Engineer: The target is a Streptomyces serine/threonine protein kinase. Its site is an exposed strand edge beside a hydrophobic patch between sheet and helix.

Target sequence: MTFGAAGDDRTLAITYSKRVGPDPVAVWRDEVEPNLEQSGDYRRIGEIRATTYQGREAADMEWTADVDGTRVHTFGRGFLLGEGRSFSLRWTTPDADWEDKANQEALRAFLKTFRPGSG

Starting minibinder: MKDFEFFANVEGLIEILYYINDRSVPIKLIKLTDSPYHSKEIEVSKVGDKYRVYIKDNGKSEIVWMDRDELLKFIREFFFQ

Folding the sequences together gives this model.
Amino acid sequence: MTFGAAGDDRTLAITYSKRVGPDPVAVWRDEVEPNLEQSGDYRRIGEIRATTYQGREAADMEWTADVDGTRVHTFGRGFLLGEGRSFSLRWTTPDADWEDKANQEALRAFLKTFRPGSG
Amino acid sequence: MKDFEFFANVEGLIEILYYINDRSVPIKLIKLTDSPYHSKEIEVSKVGDKYRVYIKDNGKSEIVWMDRDELLKFIREFFFQ
Repeated sequence: MTFGAAGDDRTLAITYSKRVGPDPVAVWRDEVEPNLEQSGDYRRIGEIRATTYQGREAADMEWTADVDGTRVHTFGRGFLLGEGRSFSLRWTTPDADWEDKANQEALRAFLKTFRPGSG
Repeated sequence: MKDFEFFANVEGLIEILYYINDRSVPIKLIKLTDSPYHSKEIEVSKVGDKYRVYIKDNGKSEIVWMDRDELLKFIREFFFQ
């Protein structure tokens, strides 16, 4: 197994912010998506979907894009903690590998197990 | 929110990803500051019994190797101090 670089195209990204507005759909649409649209051949998959995550207002977005010569596929969930605070979770794999069983199991596992704090 | 519970969850995610995928999957931690010019980003991978922490701050980068206790202390400081 090579050290980390060549076979490690998957990433879980956890972002914390203190300056989000009160509508998680609007955060994806108005603050995040315009920056993603600057990526090569950006394509959103379906609608940005309002949901609930661990009792909190949340929204999901899914997209593909060309990043550093590789087509990648990302699922993101952003959710509000109150007082302008939020986390987002983004799972990215090569697009060709998105449907692999291990990659889908990983996504489900981190969504099930991540906790932003007290509960 | 409880800082301890959050830190344990991040470490647990790294371990779960390692066991599910039979190899380390890097986890990025990103803190957006009040300044539009700065975000702080680290990337954590488990390599053997150690953690490789790639730190990006304002265009500069470095790699620091940590054990489990050092990593948990570092992540606590990264997000909440």

Analyst: Every structure and outcome here is computed, with no experiment behind it. Each trial is compared with the reference, the best design so far, and only improvements carry forward. Residues are the binder's unless marked as the target's.

Engineer: Pro26 touches target Asp8, Leu32 target Thr15 and Ser17, and Arg52 target Phe3. Are P26A, L32H and R52I likely to strengthen binding?

Analyst: No, they are predicted to be neutral. Ala26 adds a backbone hydrogen bond to target Arg10, while the contacts with target Thr15 and Phe3 go, perhaps cancelling the gain.

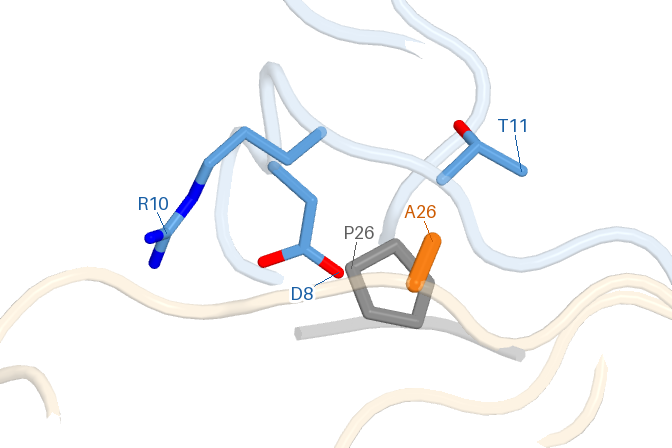
P26A beside target Asp8, Arg10 and Thr11, with the old side chain gray, the new orange and the target blue. Dashes in these pictures mark polar contacts in a single prediction; a bond that most other predictions lack is treated as absent in the text.

Engineer: Ile27 rests on target Leu12, and Leu32 on target Thr15 and Ser17. How do I27V and L32K affect the favourability of binding?

Analyst: It is predicted to go up, making this the reference. Both keep their partners, so the contacts offer little explanation.

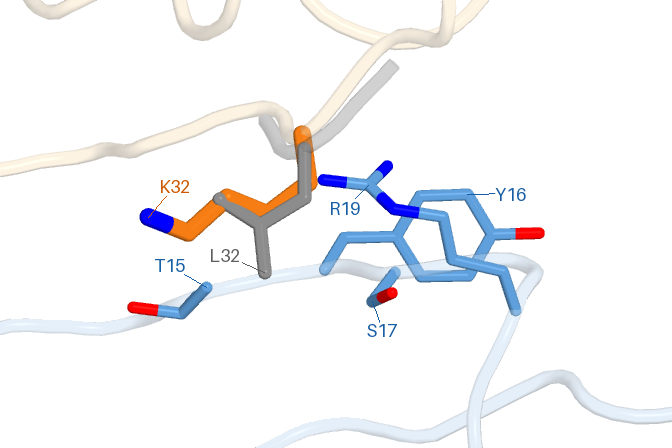
L32K beside target Thr15, Tyr16, Ser17 and Arg19.

Engineer: Lys2 meets target Ser118, Asn21 hydrogen-bonds to target Arg10, and Val25 touches target Arg10 and Trp91. Which way, if any, would K2P, N21T and V25Y move binding?

Analyst: Sharply downward, in the prediction. Pro2 and Thr21 lose contact, and Tyr25 leaves target Trp91. Any of these losses could contribute.

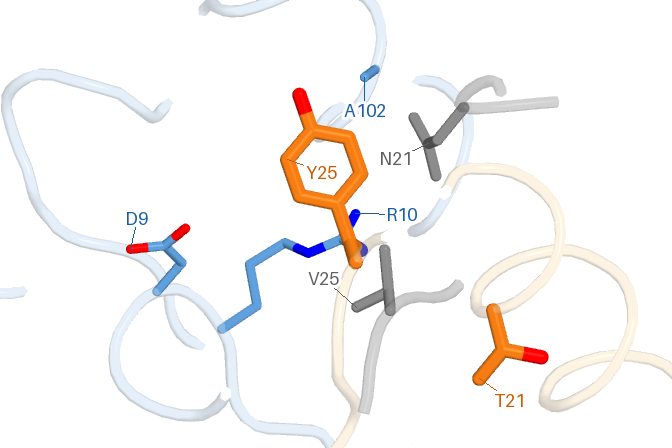
V25Y and N21T near target Asp9, Arg10 and Ala102, with the old binder overlaid on the new pose.

Engineer: Ile20 touches target Glu105, while Glu43 and Lys56 have no steady partner. Are I20F, E43L and K56R likely to strengthen binding?

Analyst: Yes, a large gain is predicted, and all three enter the reference. Phe20 nestles against target Leu12, Trp91, Ala106 and Phe110. Its ring plausibly fills a hydrophobic pocket, though the swap is not isolated from the other two, which stay off the interface.

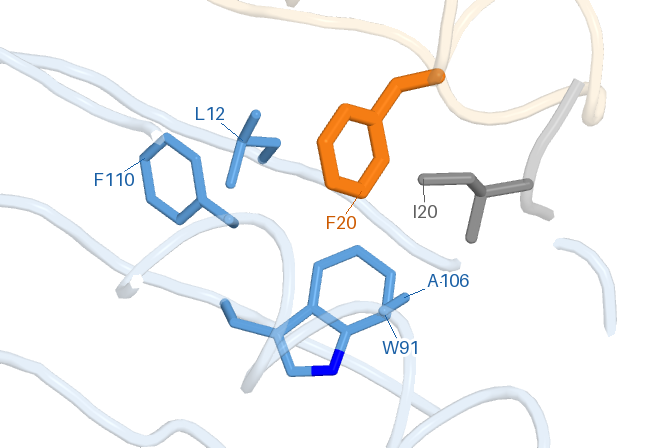
I20F among target Leu12, Trp91, Ala106 and Phe110, with the old binder overlaid on the new pose.

Engineer: Ala8 and Asn9 only graze the target, and Ile16 contacts target Phe110 and Phe114. How do A8R, N9E and I16L affect binding?

Analyst: Its computed favourability rises, and this becomes the reference. In a shifted pose, Glu9 forms a salt bridge with target Arg56, and Leu16 meets target Leu89 and Thr113. Arg8 stays peripheral. Charge pairing and repacking may both help.

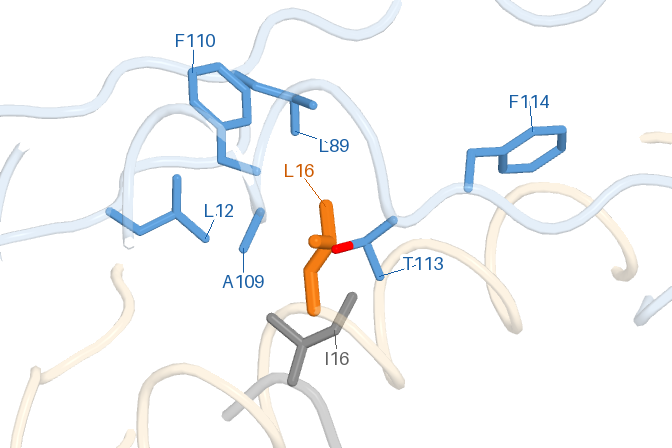
I16L near target Leu89, Phe110, Thr113 and Phe114.

Engineer: Pro26, Lys28 and Ile30 pair through their backbones with the target's edge strand. Where would P26H, K28I and I30W move binding?

Analyst: Far downward, by prediction. The pairing survives, but Glu9 loses its salt bridge. The altered side-chain shapes may displace the binder.

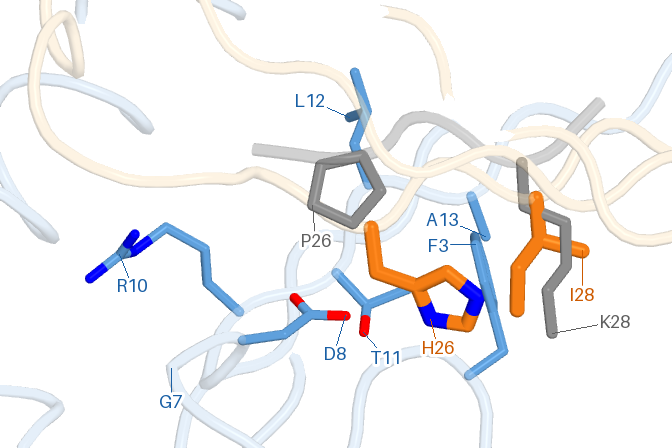
K28I and P26H near target Arg10, Thr11, Leu12 and Ala13.

Engineer: Met1 has no stable contact, and Ile30 lies against target Thr15. Are M1L and I30T likely to strengthen binding?

Analyst: No, they are expected to weaken it. Thr30 keeps the same partners, but Val27 leaves target Ile14. The smaller, polar threonine may support strand packing less well.

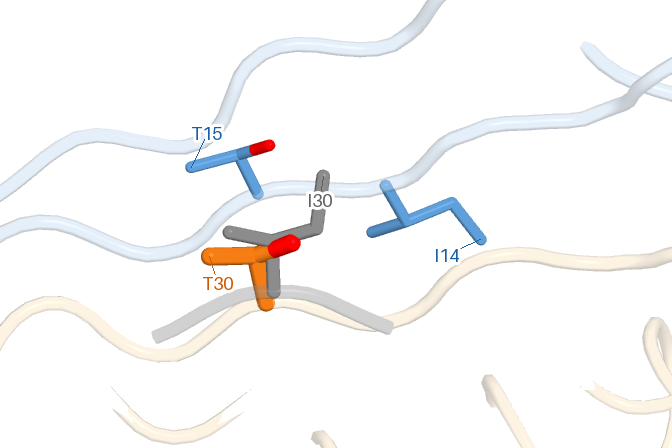
I30T beside target Ile14 and Thr15.

Engineer: Lys28 makes backbone hydrogen bonds with target Leu12 and Ile14, and Lys31 touches target Tyr16. How do K28P and K31R affect binding?

Analyst: Its predicted favourability falls steeply. The binder adopts a different pose without those contacts. Proline lacks the amide hydrogen needed for strand pairing, a likely cause.

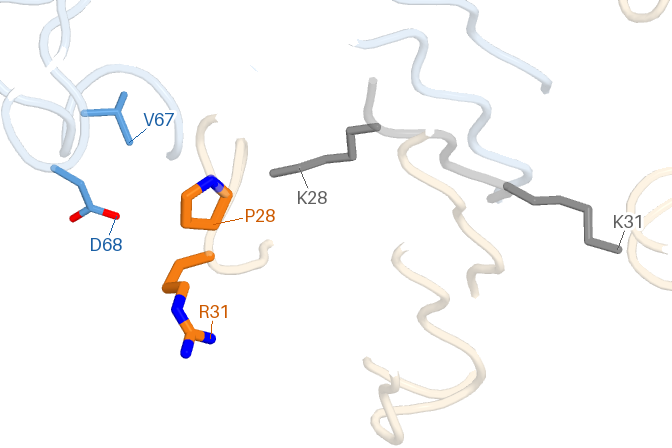
K28P and K31R with target Val67 and Asp68, the old binder overlaid on the new pose.

Engineer: Leu13 contacts target Ile14, Phe87 and Leu89, Leu16 target Leu89 and Thr113, and Ile30 target Thr15. Which way would L13V, L16A and I30K move binding?

Analyst: Strongly downward, as modelled. Both shortened helix residues lose target Leu89, suggesting that this patch needs leucine's reach. Lys30 retains the strand pairing.

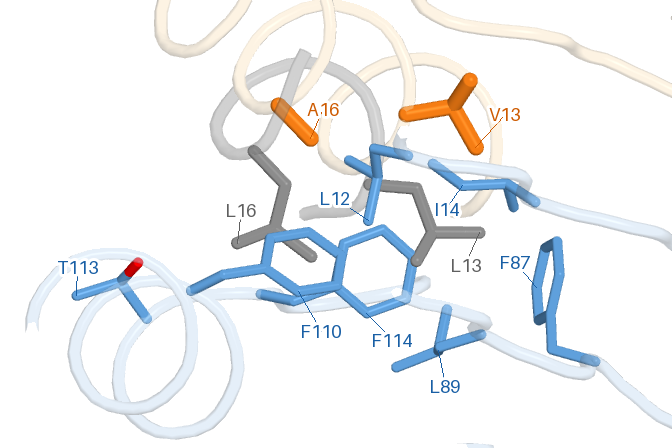
L13V and L16A near target Ile14, Phe87, Leu89, Phe110 and Phe114.

Engineer: Phe7 and Ser61 make no lasting target contact. Are F7R and S61E likely to strengthen binding?

Analyst: No, the prediction is about neutral. Neither new residue engages the target, which probably explains the tolerance.

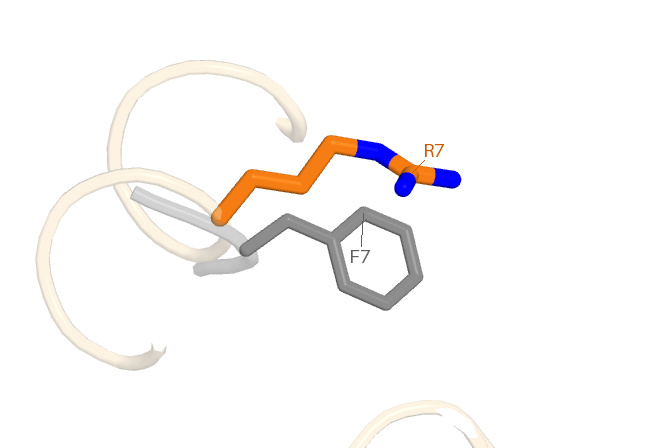
F7R, with no target residue close enough to draw.

Engineer: Ser24 brushes target Asp8, and Lys28 leans on target Ala13. How do S24G and K28I affect the favourability of binding?

Analyst: It goes down in the prediction. Local contacts persist, yet Glu9 loses its salt bridge and Leu13 leaves target Phe87. A looser loop or a branched side chain might cause the shift.

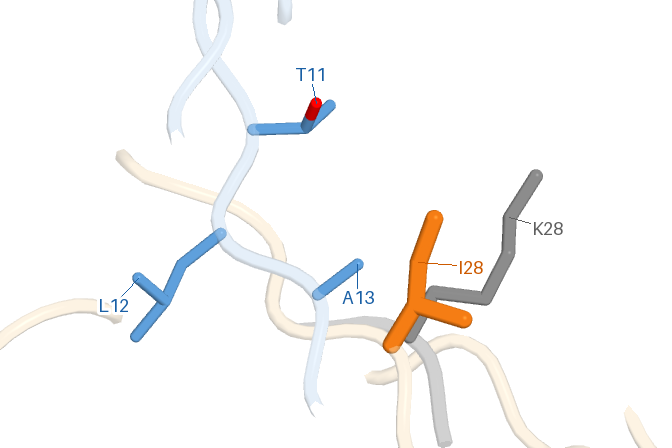
K28I beside target Thr11, Leu12 and Ala13.

Engineer: Glu11 has no steady partner, Val25 touches target Arg10, Thr11 and Trp91, and Lys32 target Thr15 and Ser17. Where would E11N, V25H and K32F move binding?

Analyst: Downward, as computed. His25 only skims target Arg10, and Phe32 loses target Ser17. Like tyrosine earlier, histidine at 25 misses target Trp91, so a compact nonpolar residue may fit better.

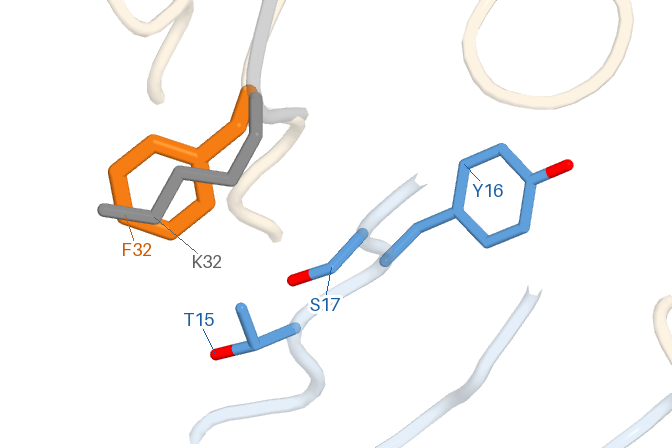
K32F beside target Thr15, Tyr16 and Ser17.

Engineer: Lys2 now forms a salt bridge with target Glu83, and Ile30 touches target Thr15. Are K2E and I30M likely to strengthen binding?

Analyst: No, weaker binding is predicted. Met30 keeps its partners, but Glu2 sits near target Glu83, plausibly turning attraction into repulsion.

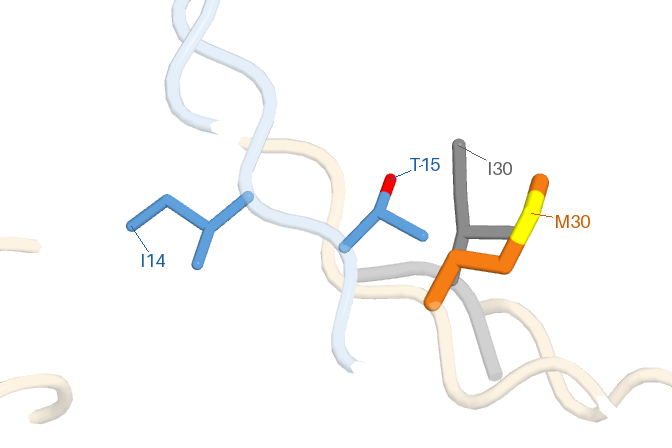
I30M beside target Ile14 and Thr15.

Engineer: Glu9 contacts target Arg56, Leu81 and Phe114, and Lys28 target Ala13. How do E9D and K28L affect binding?

Analyst: Its modelled favourability drops greatly. Leu28 holds the strand contacts, while Asp9 disengages. Aspartate keeps the charge but may be too short to reach target Arg56.

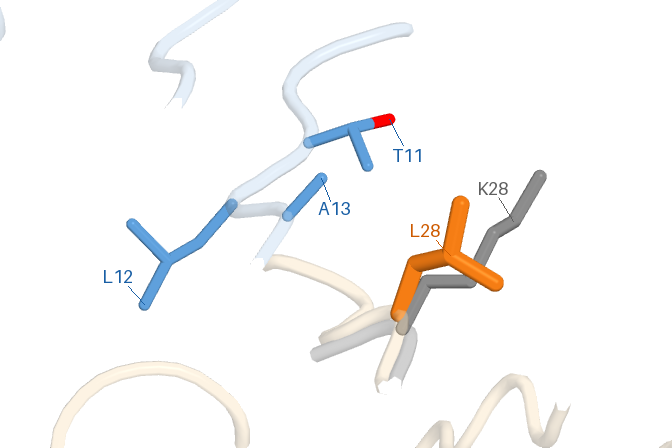
K28L beside target Thr11, Leu12 and Ala13.

Engineer: Phe20 fills the pocket by target Trp91, and Lys28 rests on target Ala13. Which way would F20V and K28R move binding?

Analyst: Steeply downward, by prediction. Arg28 preserves the strand contacts, but Val20 loses the whole pocket, probably because it is too small.

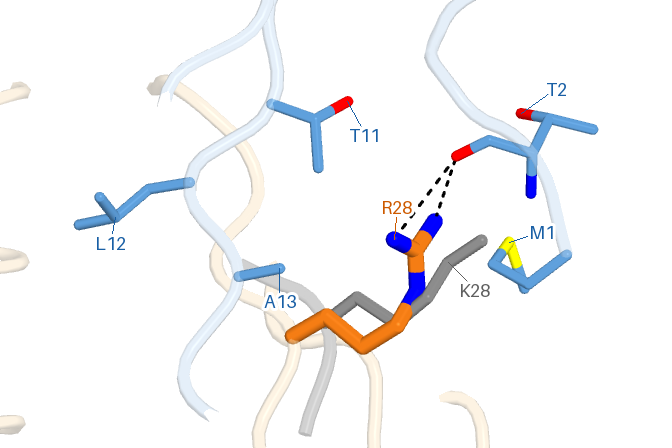
K28R near target Met1, Thr2, Thr11, Leu12 and Ala13.

Engineer: Lys2 pairs with target Glu83, Arg8 grazes target Phe114, and Lys31 touches target Tyr16. Are K2S, R8K and K31F likely to strengthen binding?

Analyst: No, they are predicted to weaken it. The binder sits differently, with Phe31 on target Ile14 and the other two out of contact. The lost salt bridge may contribute.

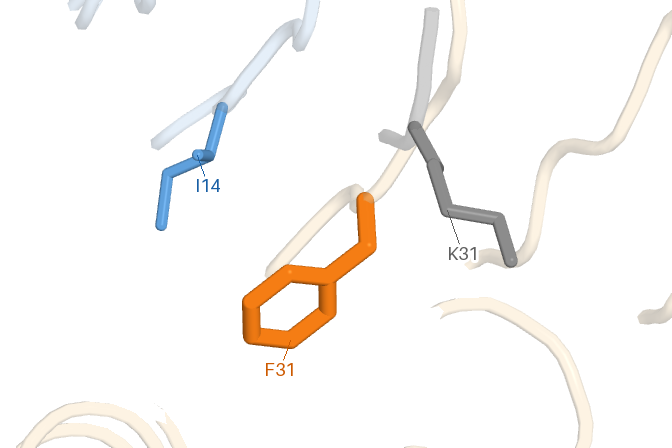
K31F beside target Ile14, with the old binder overlaid on the new pose.

Engineer: Lys2 meets target Glu83, and Leu13 target Ile14, Phe87 and Leu89. How do K2M and L13V affect binding?

Analyst: Its computed favourability falls sharply. Met2 has no partner, and Val13 again trades target Leu89 for target Phe114. Lost charge and shorter reach could both matter.

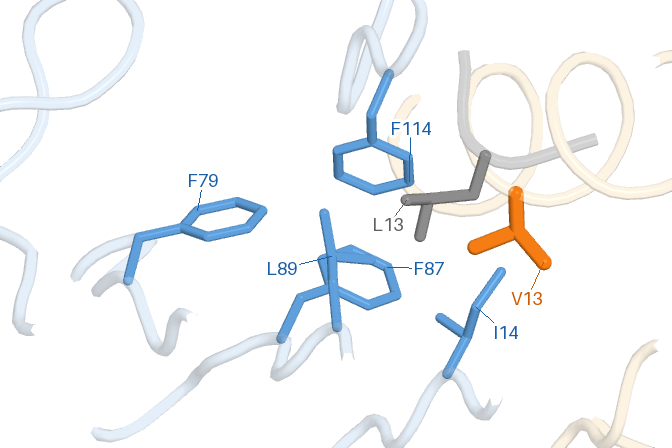
L13V among target Ile14, Phe79, Phe87, Leu89 and Phe114.

Engineer: Which design is best overall?

Analyst: The one carrying I27V, L32K, I20F, E43L, K56R, A8R, N9E and I16L. It is predicted to bind far better than the start, with a confidently modelled interface.

Final sequence: MKDFEFFREVEGLIELLYYFNDRSVPVKLIKKTDSPYHSKEILVSKVGDKYRVYIRDNGKSEIVWMDRDELLKFIREFFFQ

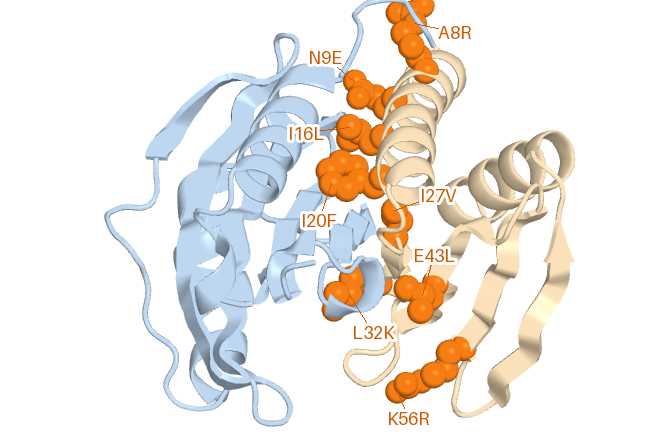
The final complex, with the target pale blue, the binder pale orange and changed side chains as orange spheres.

Engineer: What does this target want from a binder?

Analyst: The predictions favor backbone pairing from binder positions 26 to 32 with target Leu12, Ile14 and Tyr16, beside a helix covering the hydrophobic patch. They favor an aromatic ring at 20, leucines at 13 and 16, and a compact valine at 25. Glu9 and Lys2 supply charges opposite target Arg56 and Glu83.

They disfavor proline within the pairing strand, shorter side chains on the helix's contact face, and loss of either salt bridge. Every trial replacing Lys28 or Ile30 also fares worse, often with local contacts intact, so keeping both is prudent. Because the swaps come in groups, each residue's share remains an inference.